Substitutions in a minibinder against a CHC2-type zinc finger protein

The target is a zinc finger CHC2-type domain-containing protein from Burkholderiales.

Target sequence: MRPRAVLHRSATPLARERLPDAQDYFNRELDTLHGRGPWRSALCPFHTERTPSLRVHVETGAFRCMACGAHGGDLIAFHMQRRNVDFKTACIALGCWTGGRRHA

Starting binder: MRKLEEVIEIVEEFIREAPEAPKELLREMLDIVREATGESFREIHFAVSEILIRYLERAEEDEERGDPDDEFWDLAVEIQDAIWLLLWEEEEEQ

Folding the sequences together gives this model.
């Protein structure tokens, strides 16, 4: 088994390991999550609807709305779109911002 | 920028050496990154995330789900994080 990608070791203000549990986050930010397994369905917060069209991946934070096309690959993208905030603000709100820690 | 070029080089090396089927998805991600000289980093991240979502959907259907230790997943996350960092650097310059 290969080690994790070497790029992950770059110094970065983004501490992905500090992101909240995706299922906990989605349960808080969305109405009832429907289904079983890693993909769940919920009412989309990005447009008005009565039938759940948002799919969220509770292990990774990825999401896609099958009706309006909103999508993203992690909770940061979700939060930025849901709250209309920039990257740093989203990271601070999610708790994954380290303040640009110095290397040495 | 230099960080994105480093990501591209690493992914290209993986594609040359990897035995596995996800090479086409990594190539799609690289094409988006290479062609994005004029797009905003937010737009690039948005486009790349579509490919990652497709991977997760495919993994569920194949019962060989996207595993956190999967080499494709690790590289795809690194590509996305490299783009996030470029966006942050741009925001700091504004």
């Amino acid at each position: 088994m290969r080690p994790r990608a070497v790029l992950h070791r770059s110094a970065t203000p983004l501490a992905r390991e500090r992101l909240p549990d995706a299922q906990d986050y989605f349960n808080r930010e969305l109405d009832t999550l429907h289904g079983r397994g890693p993909w769940r369905s919920a009412l989309c917060p990005f447009h008005t609807e009565r039938t759940p069209s948002l799919r969220v991946h509770v292990e990774t934070g990825a999401f896609r709305c099958m009706a309006c096309g909103a999508h993203g690959g992690d909770l940061i993208a979700f939060h930025m779109q849901r709250r209309n905030v920039d990257f740093k603000t989203a990271c601070i709100a999610l708790g994954c911002w380290t303040g640009g820690r110095r290397h040495a | 920028m230099r960080k994105l070029e480093e990501v591209i080089e690493i992914v290209e090396e993986f594609i040359r050496e990897a035995p596995e089927a996800p090479k086409e998805l990594l190539r799609e991600m690289l094409d988006i990154v290479r062609e994005a000289t004029g797009e905003s980093f937010r737009e690039i991240h948005f486009a790349v995330s579509e490919i990652l979502i497709r991977y997760l959907e495919r993994a569920e259907e194949d019962e060989e789900r996207g595993d956190p230790d999967d080499e494709f997943w690790d590289l795809a996350v690194e590509i996305q994080d490299a783009i996030w960092l470029l966006l942050w650097e741009e925001e700091e310059e504004q």

Every structure and effect below comes from computed predictions and comparisons between them, with nothing measured.

1. The p.His45Tyr and p.Gln80Asn variant is one to drop, predicted to bind far worse than the starting design. On binder helix 3, His45 only grazes target Asp74, whereas the larger Tyr45 rests against target Ala77. On helix 4, Asn80 trades a faint contact with target Gly73 for one with Asp74. Binder Ser49 also loses its hydrogen bond to target His71, but these small changes leave the cause unclear.

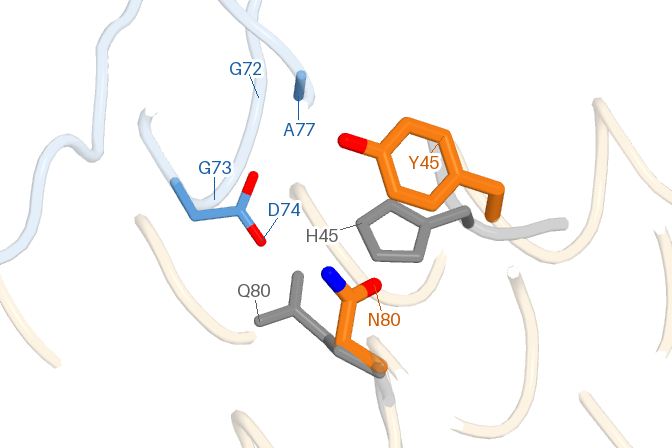
p.His45Tyr and p.Gln80Asn near target Gly73, Asp74 and Ala77, with old side chains gray, new ones orange and target residues blue. Each close-up shows one of several predicted models, with close polar atoms joined by dashes; the text goes by what most predictions agree on, which may be fewer bonds.

2. With p.Glu78Arg and p.Trp84Arg on binder helix 4, predicted affinity falls sharply. Trp84 lies against target Ile76, Ala77, Met80 and Phe87 and hydrogen-bonds to Asp74. Arg84 forms a salt bridge with that aspartate but gives up Ala77 and Met80, and the binder shifts. Both new arginines approach like charges, Arg78 near target Arg2 and Arg84 near target Arg16, so repulsion probably compounds the loss of nonpolar packing.

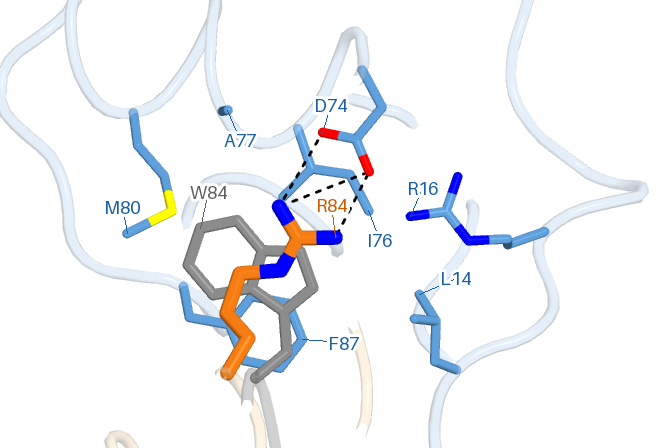
p.Trp84Arg among target Arg16, Asp74, Ile76, Met80 and Phe87.

3. Introduced into the starting binder, p.Glu60Asp and p.Trp84Arg are a setback for predicted binding. On helix 3, the shorter Asp60 loses glutamate's hydrogen bond and most of its contact with target Trp39. Arg84 again pairs with target Asp74 in a shifted complex. A salt bridge seems a poor exchange for a broad aromatic ring covering a hydrophobic patch.

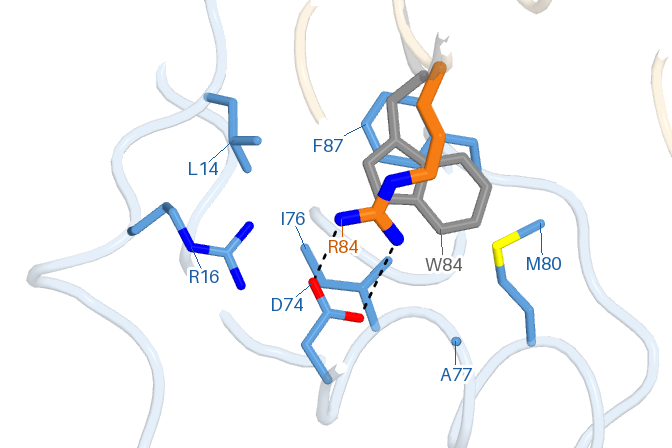
p.Trp84Arg beside target Asp74, Ile76, Ala77 and Phe87.

4. The p.Leu56Ala and p.Glu71His variant is discarded, with weaker binding expected. Leu56 on helix 3 fits against target Trp39, His57 and Thr60, while alanine scarcely reaches the first two. His71 on binder helix 4 picks up target Met1, where glutamate had no stable partner. That contact at the target's chain end apparently cannot replace the leucine's packing.

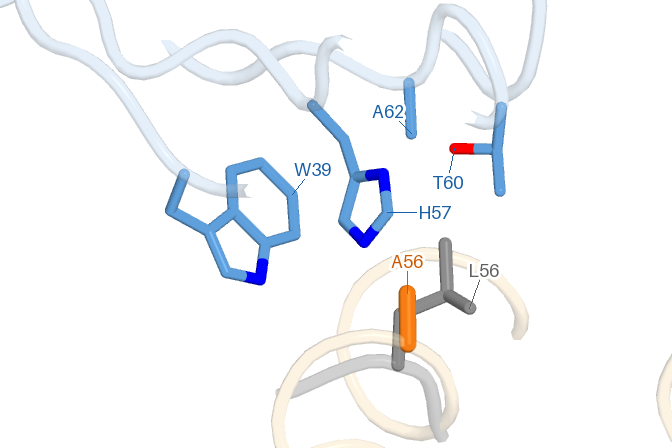
p.Leu56Ala facing target Trp39, His57 and Thr60.

5. With p.Gly66Arg, p.Glu71Ala and p.Gln80Leu on the binder, predicted affinity increases, and this becomes the working design. Neither Arg66 in a loop nor Ala71 and Leu80 on helix 4 holds a lasting target contact, so the benefit may be indirect. Binder Phe14 now meets target Pro3, binder Arg42 meets target Met80, and binder Leu56 makes a backbone hydrogen bond to target Trp39. Among the losses is binder Ser49's hydrogen bond to target His71, which therefore looks dispensable. No single substitution can take the credit.

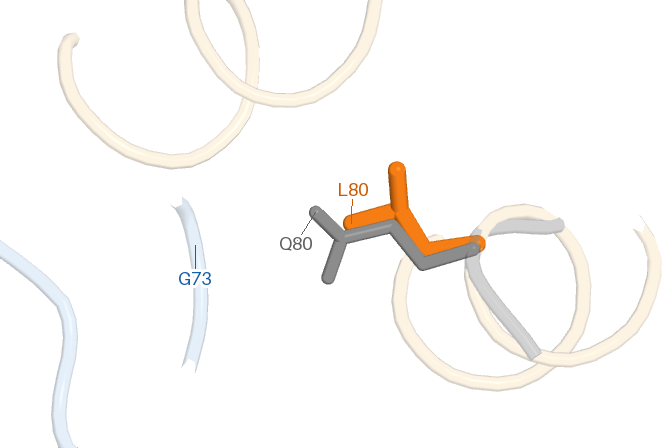
p.Gln80Leu shown with target Gly73.

6. Introduced into the working design, p.Arg42Asp, p.Ser49Trp and p.Asp74Leu are a severe setback for modelled binding. No reliable arrangement of the complex emerges, so only the old contacts offer clues. On helix 3, Arg42 leans on target Met80 and little Ser49 sits against target Gly72, while binder Asp74 on helix 4 has no regular partner. Tryptophan may be too bulky so close to the target's backbone.

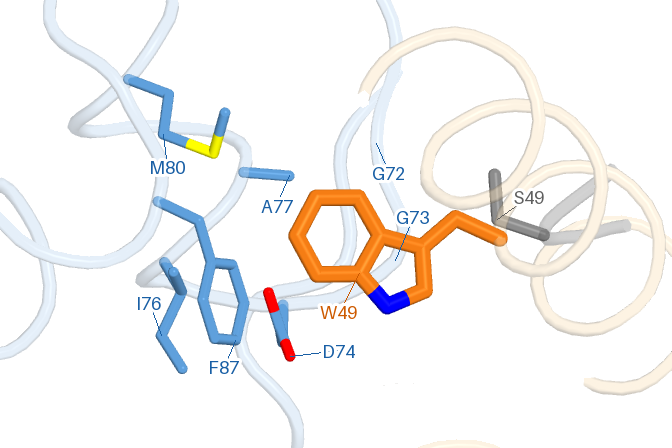
p.Ser49Trp shown with target Gly72, Gly73 and Asp74.

7. The p.Arg42Pro, p.Ser49Gly and p.Trp84Arg variant is dropped, as it is predicted to bind much worse. Pro42 loses target Met80, Gly49 only skims target His71 through Gly73, and Arg84 again covers less of the hydrophobic patch than tryptophan. Proline and glycine also tend to destabilize helices, so helix 3 itself may suffer.

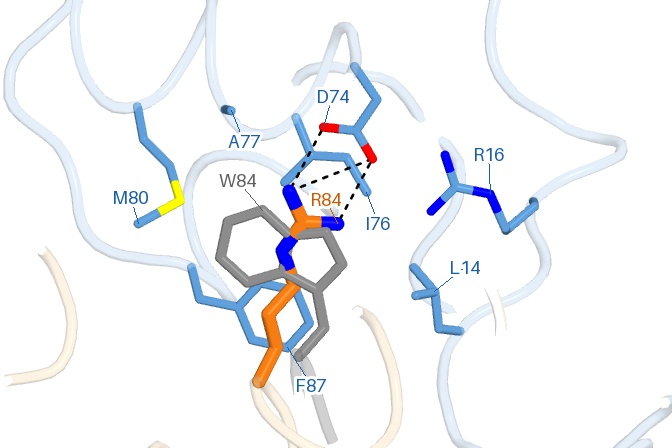
p.Trp84Arg with target Ile76, Ala77, Met80 and Phe87.

8. With p.Glu60Asp and p.Trp84Arg now placed on the working design, computed affinity decreases steeply. Asp60 still touches target Trp39 but loses the hydrogen bond to it and a salt bridge to target Arg55. Arg84 pairs with target Asp74, yet of the target's nonpolar patch it retains only Phe87. Arg84 has now fared badly alongside several different substitutions, which makes it the likely common cause.

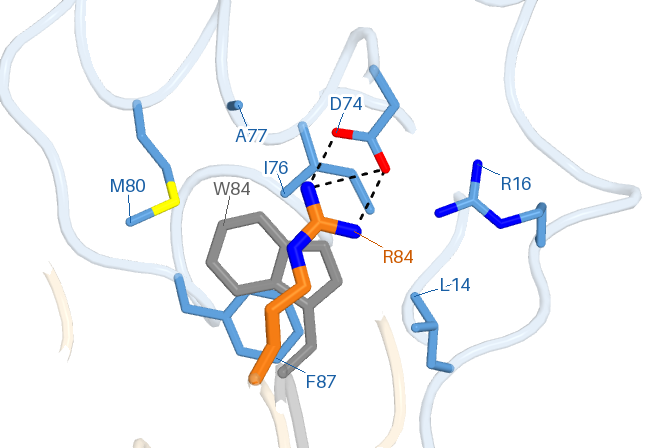
p.Trp84Arg near target Arg16, Asp74 and Phe87.

9. Introduced together, p.His45Phe and p.Leu86Val are a large setback for predicted binding. Phe45 reaches target Ala77 just as tyrosine did, while position 86 on helix 4 has no steady contact before or after. Binder Glu91 loses its contact with target Asp86 and its hydrogen bond to the backbone of target Phe87. A larger ring at binder position 45 may disturb how the helices settle.

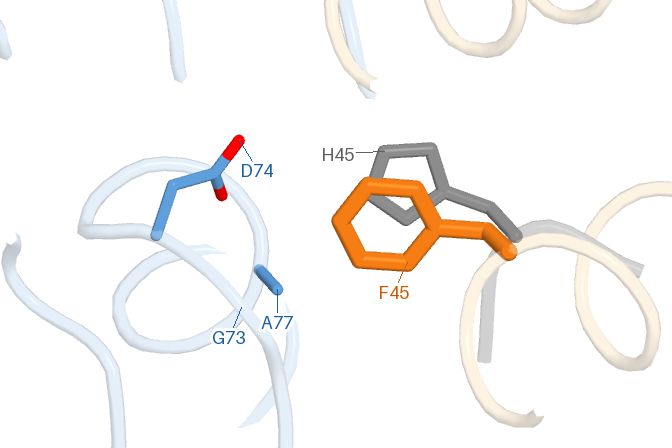
p.His45Phe beside target Gly73, Asp74 and Ala77.

10. The p.Glu17Asp, p.Phe46Glu and p.Val77Gln variant shows no real gain or loss in predicted binding and is not carried forward. Glu46 on helix 3 preserves the packing and backbone hydrogen bond with target His71, and Gln77 on helix 4 still lies against target Arg16. Asp17 on helix 1 gives up only glancing contacts. Although the binder shifts, positions 46 and 77 seem to accept polar side chains.

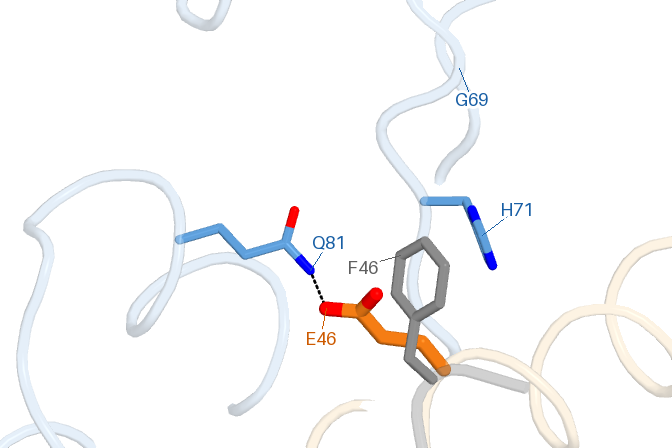
p.Phe46Glu with target Gly69, His71 and Gln81.

11. With p.Glu6Asp and p.Trp73His on the binder, modelled affinity rises, and both join the working design. His73 on helix 4 keeps tryptophan's contact with target Thr60, so a smaller, more polar ring appears sufficient. Position 6 on helix 1 has no persistent partner in either form, and binder Glu60 loses its hydrogen bond to target Trp39. The contacts do not explain the gain.

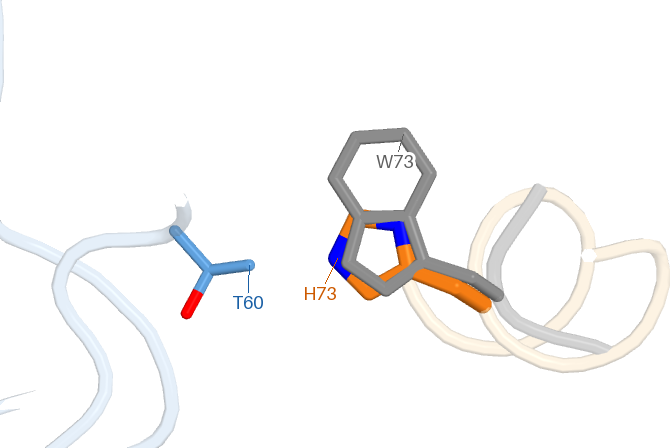
p.Trp73His next to target Thr60.

12. Introduced into this updated binder, p.Phe14Lys, p.Leu56Ile and p.Glu78Ala set predicted binding back. Ile56 still meets target Trp39, His57 and Thr60 but lacks the backbone hydrogen bond to Trp39, perhaps because isoleucine branches closer to the main chain. Ala78 removes a salt bridge that glutamate now makes with target Arg9, and Lys14 on helix 1 loses a light touch on target Pro3. Either polar loss could matter.

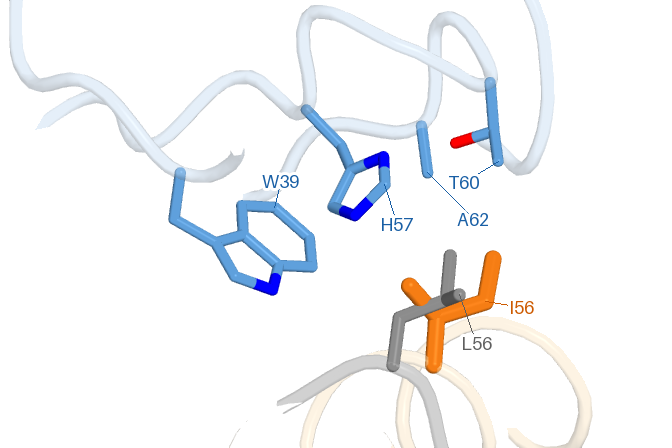
p.Leu56Ile against target Trp39, His57 and Thr60.

13. The p.Leu56Asp, p.Val77Phe and p.Asp81Glu variant is set aside, with far weaker binding expected. Asp56 keeps the backbone hydrogen bond but loses target Thr60 and puts a charge against target Trp39, probably a poor substitute for leucine. On helix 4, Phe77 adds a contact with target Thr60, and Glu81 preserves the contact with target Leu14 and the salt bridge to Arg16. Farther along, binder Glu91 lets go of target Asp86 and Phe87.

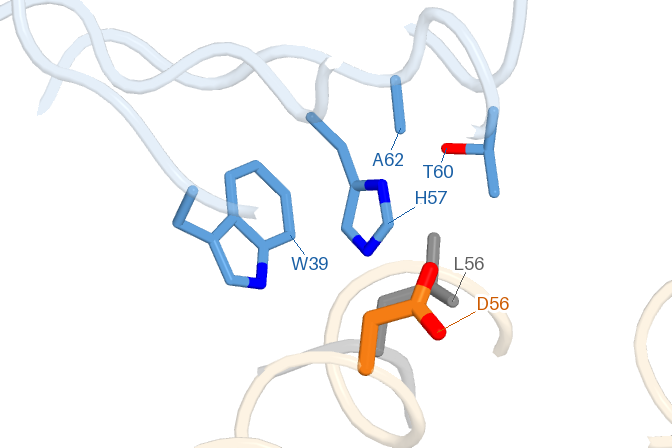
p.Leu56Asp with target Trp39, His57, Thr60 and Ala62.

14. With p.Arg2Pro, p.Glu57Lys and p.Glu89Pro on the binder, predicted affinity decreases. Glu57 on helix 3 lies along target Trp39 and forms a salt bridge with target Arg64. Lysine cannot make that pair and only brushes target Trp39 and Met66. In the binder's opening loop, Pro2 swaps a hydrogen bond to the backbone of target His8 for contact with Leu7. Pro89 has no steady partner but could distort helix 4, so the charge reversal is only one suspect.

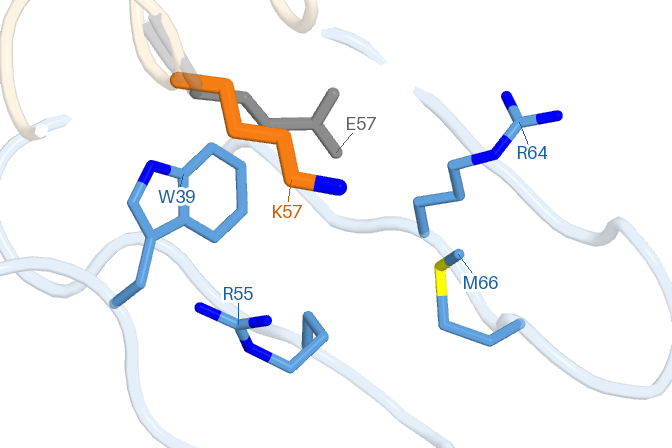
p.Glu57Lys near target Trp39, Arg55, Arg64 and Met66.

15. Introduced as a pair, p.His45Asp and p.Glu57Asn are a major setback for computed binding, and the binder cannot be placed with confidence. Asp45 would bring a negative charge near target Asp74, while neutral Asn57 could not form the salt bridge with target Arg64. Both explanations are inferences from where the original residues sit.

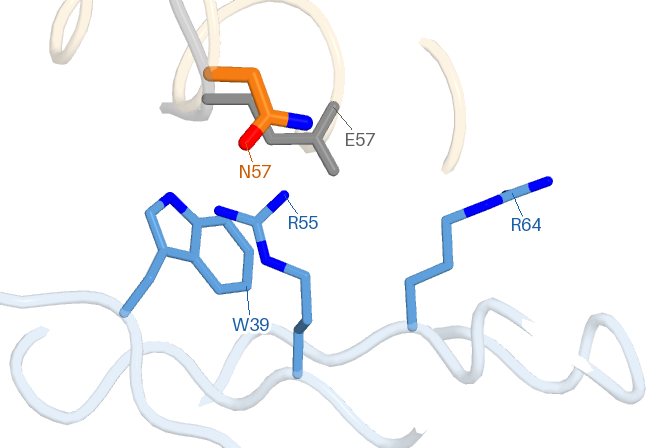
p.Glu57Asn shown with target Trp39, Arg55 and Arg64.

16. The p.Ile53Val and p.Glu60Asp variant is predicted to bind about equally well, so the working design stands. Val53 on helix 3 keeps target Arg64 and Gly72 but no longer reaches His71. Asp60 exchanges the salt bridge with target Arg55 for hydrogen bonds to target Trp39 and His57 and contact with Pro38. These gains may offset the losses, which include binder Leu56's contacts with target Trp39 and His57.

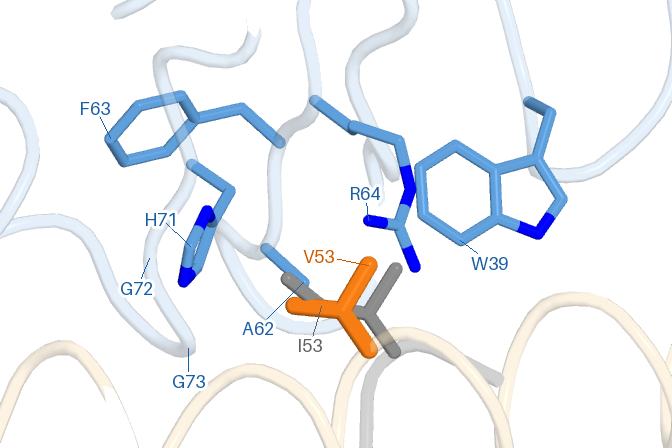
p.Ile53Val facing target Arg64, His71 and Gly72.

17. With p.Met1Gln and p.Leu52Ile on the binder, expected affinity falls below that of the working design. The first residue has no stable contact either way, and Ile52 on helix 3 loses only a marginal one with target Gly73. Elsewhere, binder Arg42 leaves target Met80, and binder Glu91 loses target Asp86 and its hydrogen bond to Phe87. The local contacts explain little, so the effect may be indirect.

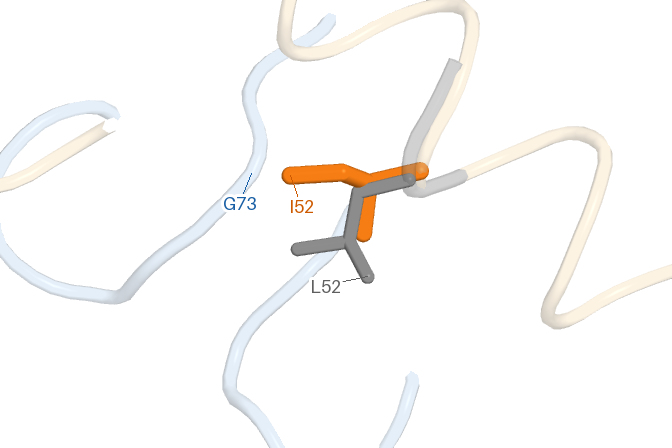
p.Leu52Ile shown with target Gly73.

18. Introduced into the working design, p.Leu56Ala, p.Glu57Ala and p.Glu78Ala are a heavy setback for predicted binding. Ala56 retains target Trp39, including the backbone hydrogen bond, but loses His57 and Thr60. Ala57 and Ala78 remove the salt bridges to target Arg64 and Arg9, respectively. New contacts with target Pro3 and Val6 apparently cannot make up for the missing packing and charge pairing.

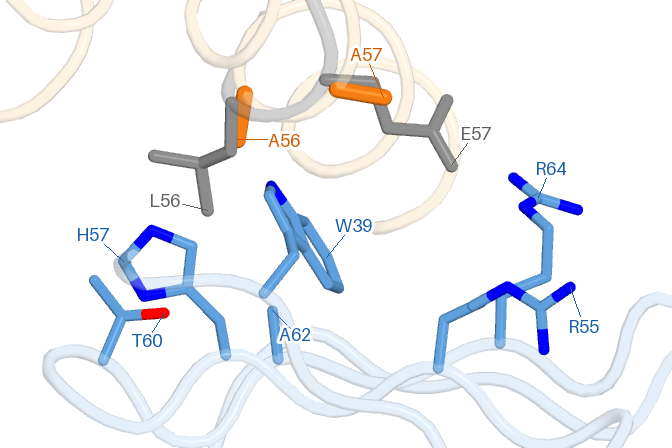
p.Leu56Ala and p.Glu57Ala with target Trp39, His57, Thr60 and Arg64.

The best design overall is variant 11, which carries p.Gly66Arg, p.Glu71Ala and p.Gln80Leu together with p.Glu6Asp and p.Trp73His. It is predicted to bind far better than the start, and its interface is modelled with confidence.

Final binder: MRKLEDVIEIVEEFIREAPEAPKELLREMLDIVREATGESFREIHFAVSEILIRYLERAEEDEERRDPDDAFHDLAVEILDAIWLLLWEEEEEQ

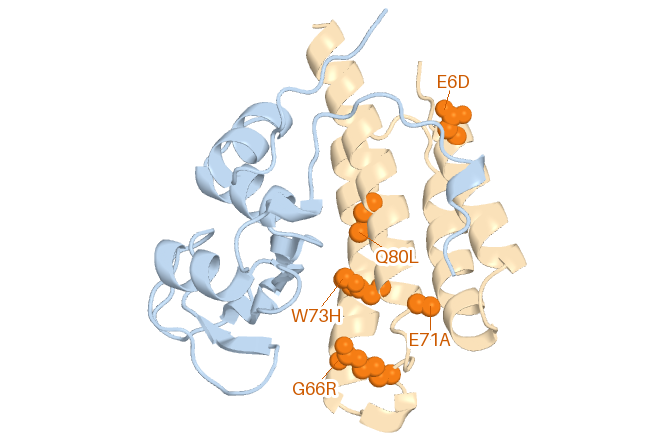
The whole final complex, with the target pale blue, the binder pale orange and side chains that differ from the start as orange spheres.

The predictions favor a binder that holds this target through helices 3 and 4, and the gains come from grouped substitutions at the edge of that interface or outside it. On helix 4, they favor tryptophan at position 84, covering target Ile76, Ala77, Met80 and Phe87 while hydrogen-bonding to Asp74. Binder Trp88, never varied, extends the packing to target Pro13 and Trp97. Acidic residues at binder positions 78 and 81 pair with target Arg9 and Arg16, and binder Glu91 makes a hydrogen bond to the target backbone that several poorer variants lose.

On helix 3, the preferred pattern is leucine at 56 against target Trp39, glutamates at 50 and 57 for target Arg64, and a small serine at 49 beside target Gly72. There appears to be room for isoleucine or valine at binder position 53, either acid at 60, and polar residues at 46 and, on helix 4, at 73 and 77.

The predictions argue against arginine at binder position 84, replacing Leu56, removing the negative charge at 57, and exchanging His45 for a larger ring or an acid. Tryptophan or glycine at 49 and prolines within the helices also look unfavorable. Every variant combines substitutions, so the preferences that recur across several variants deserve the most weight.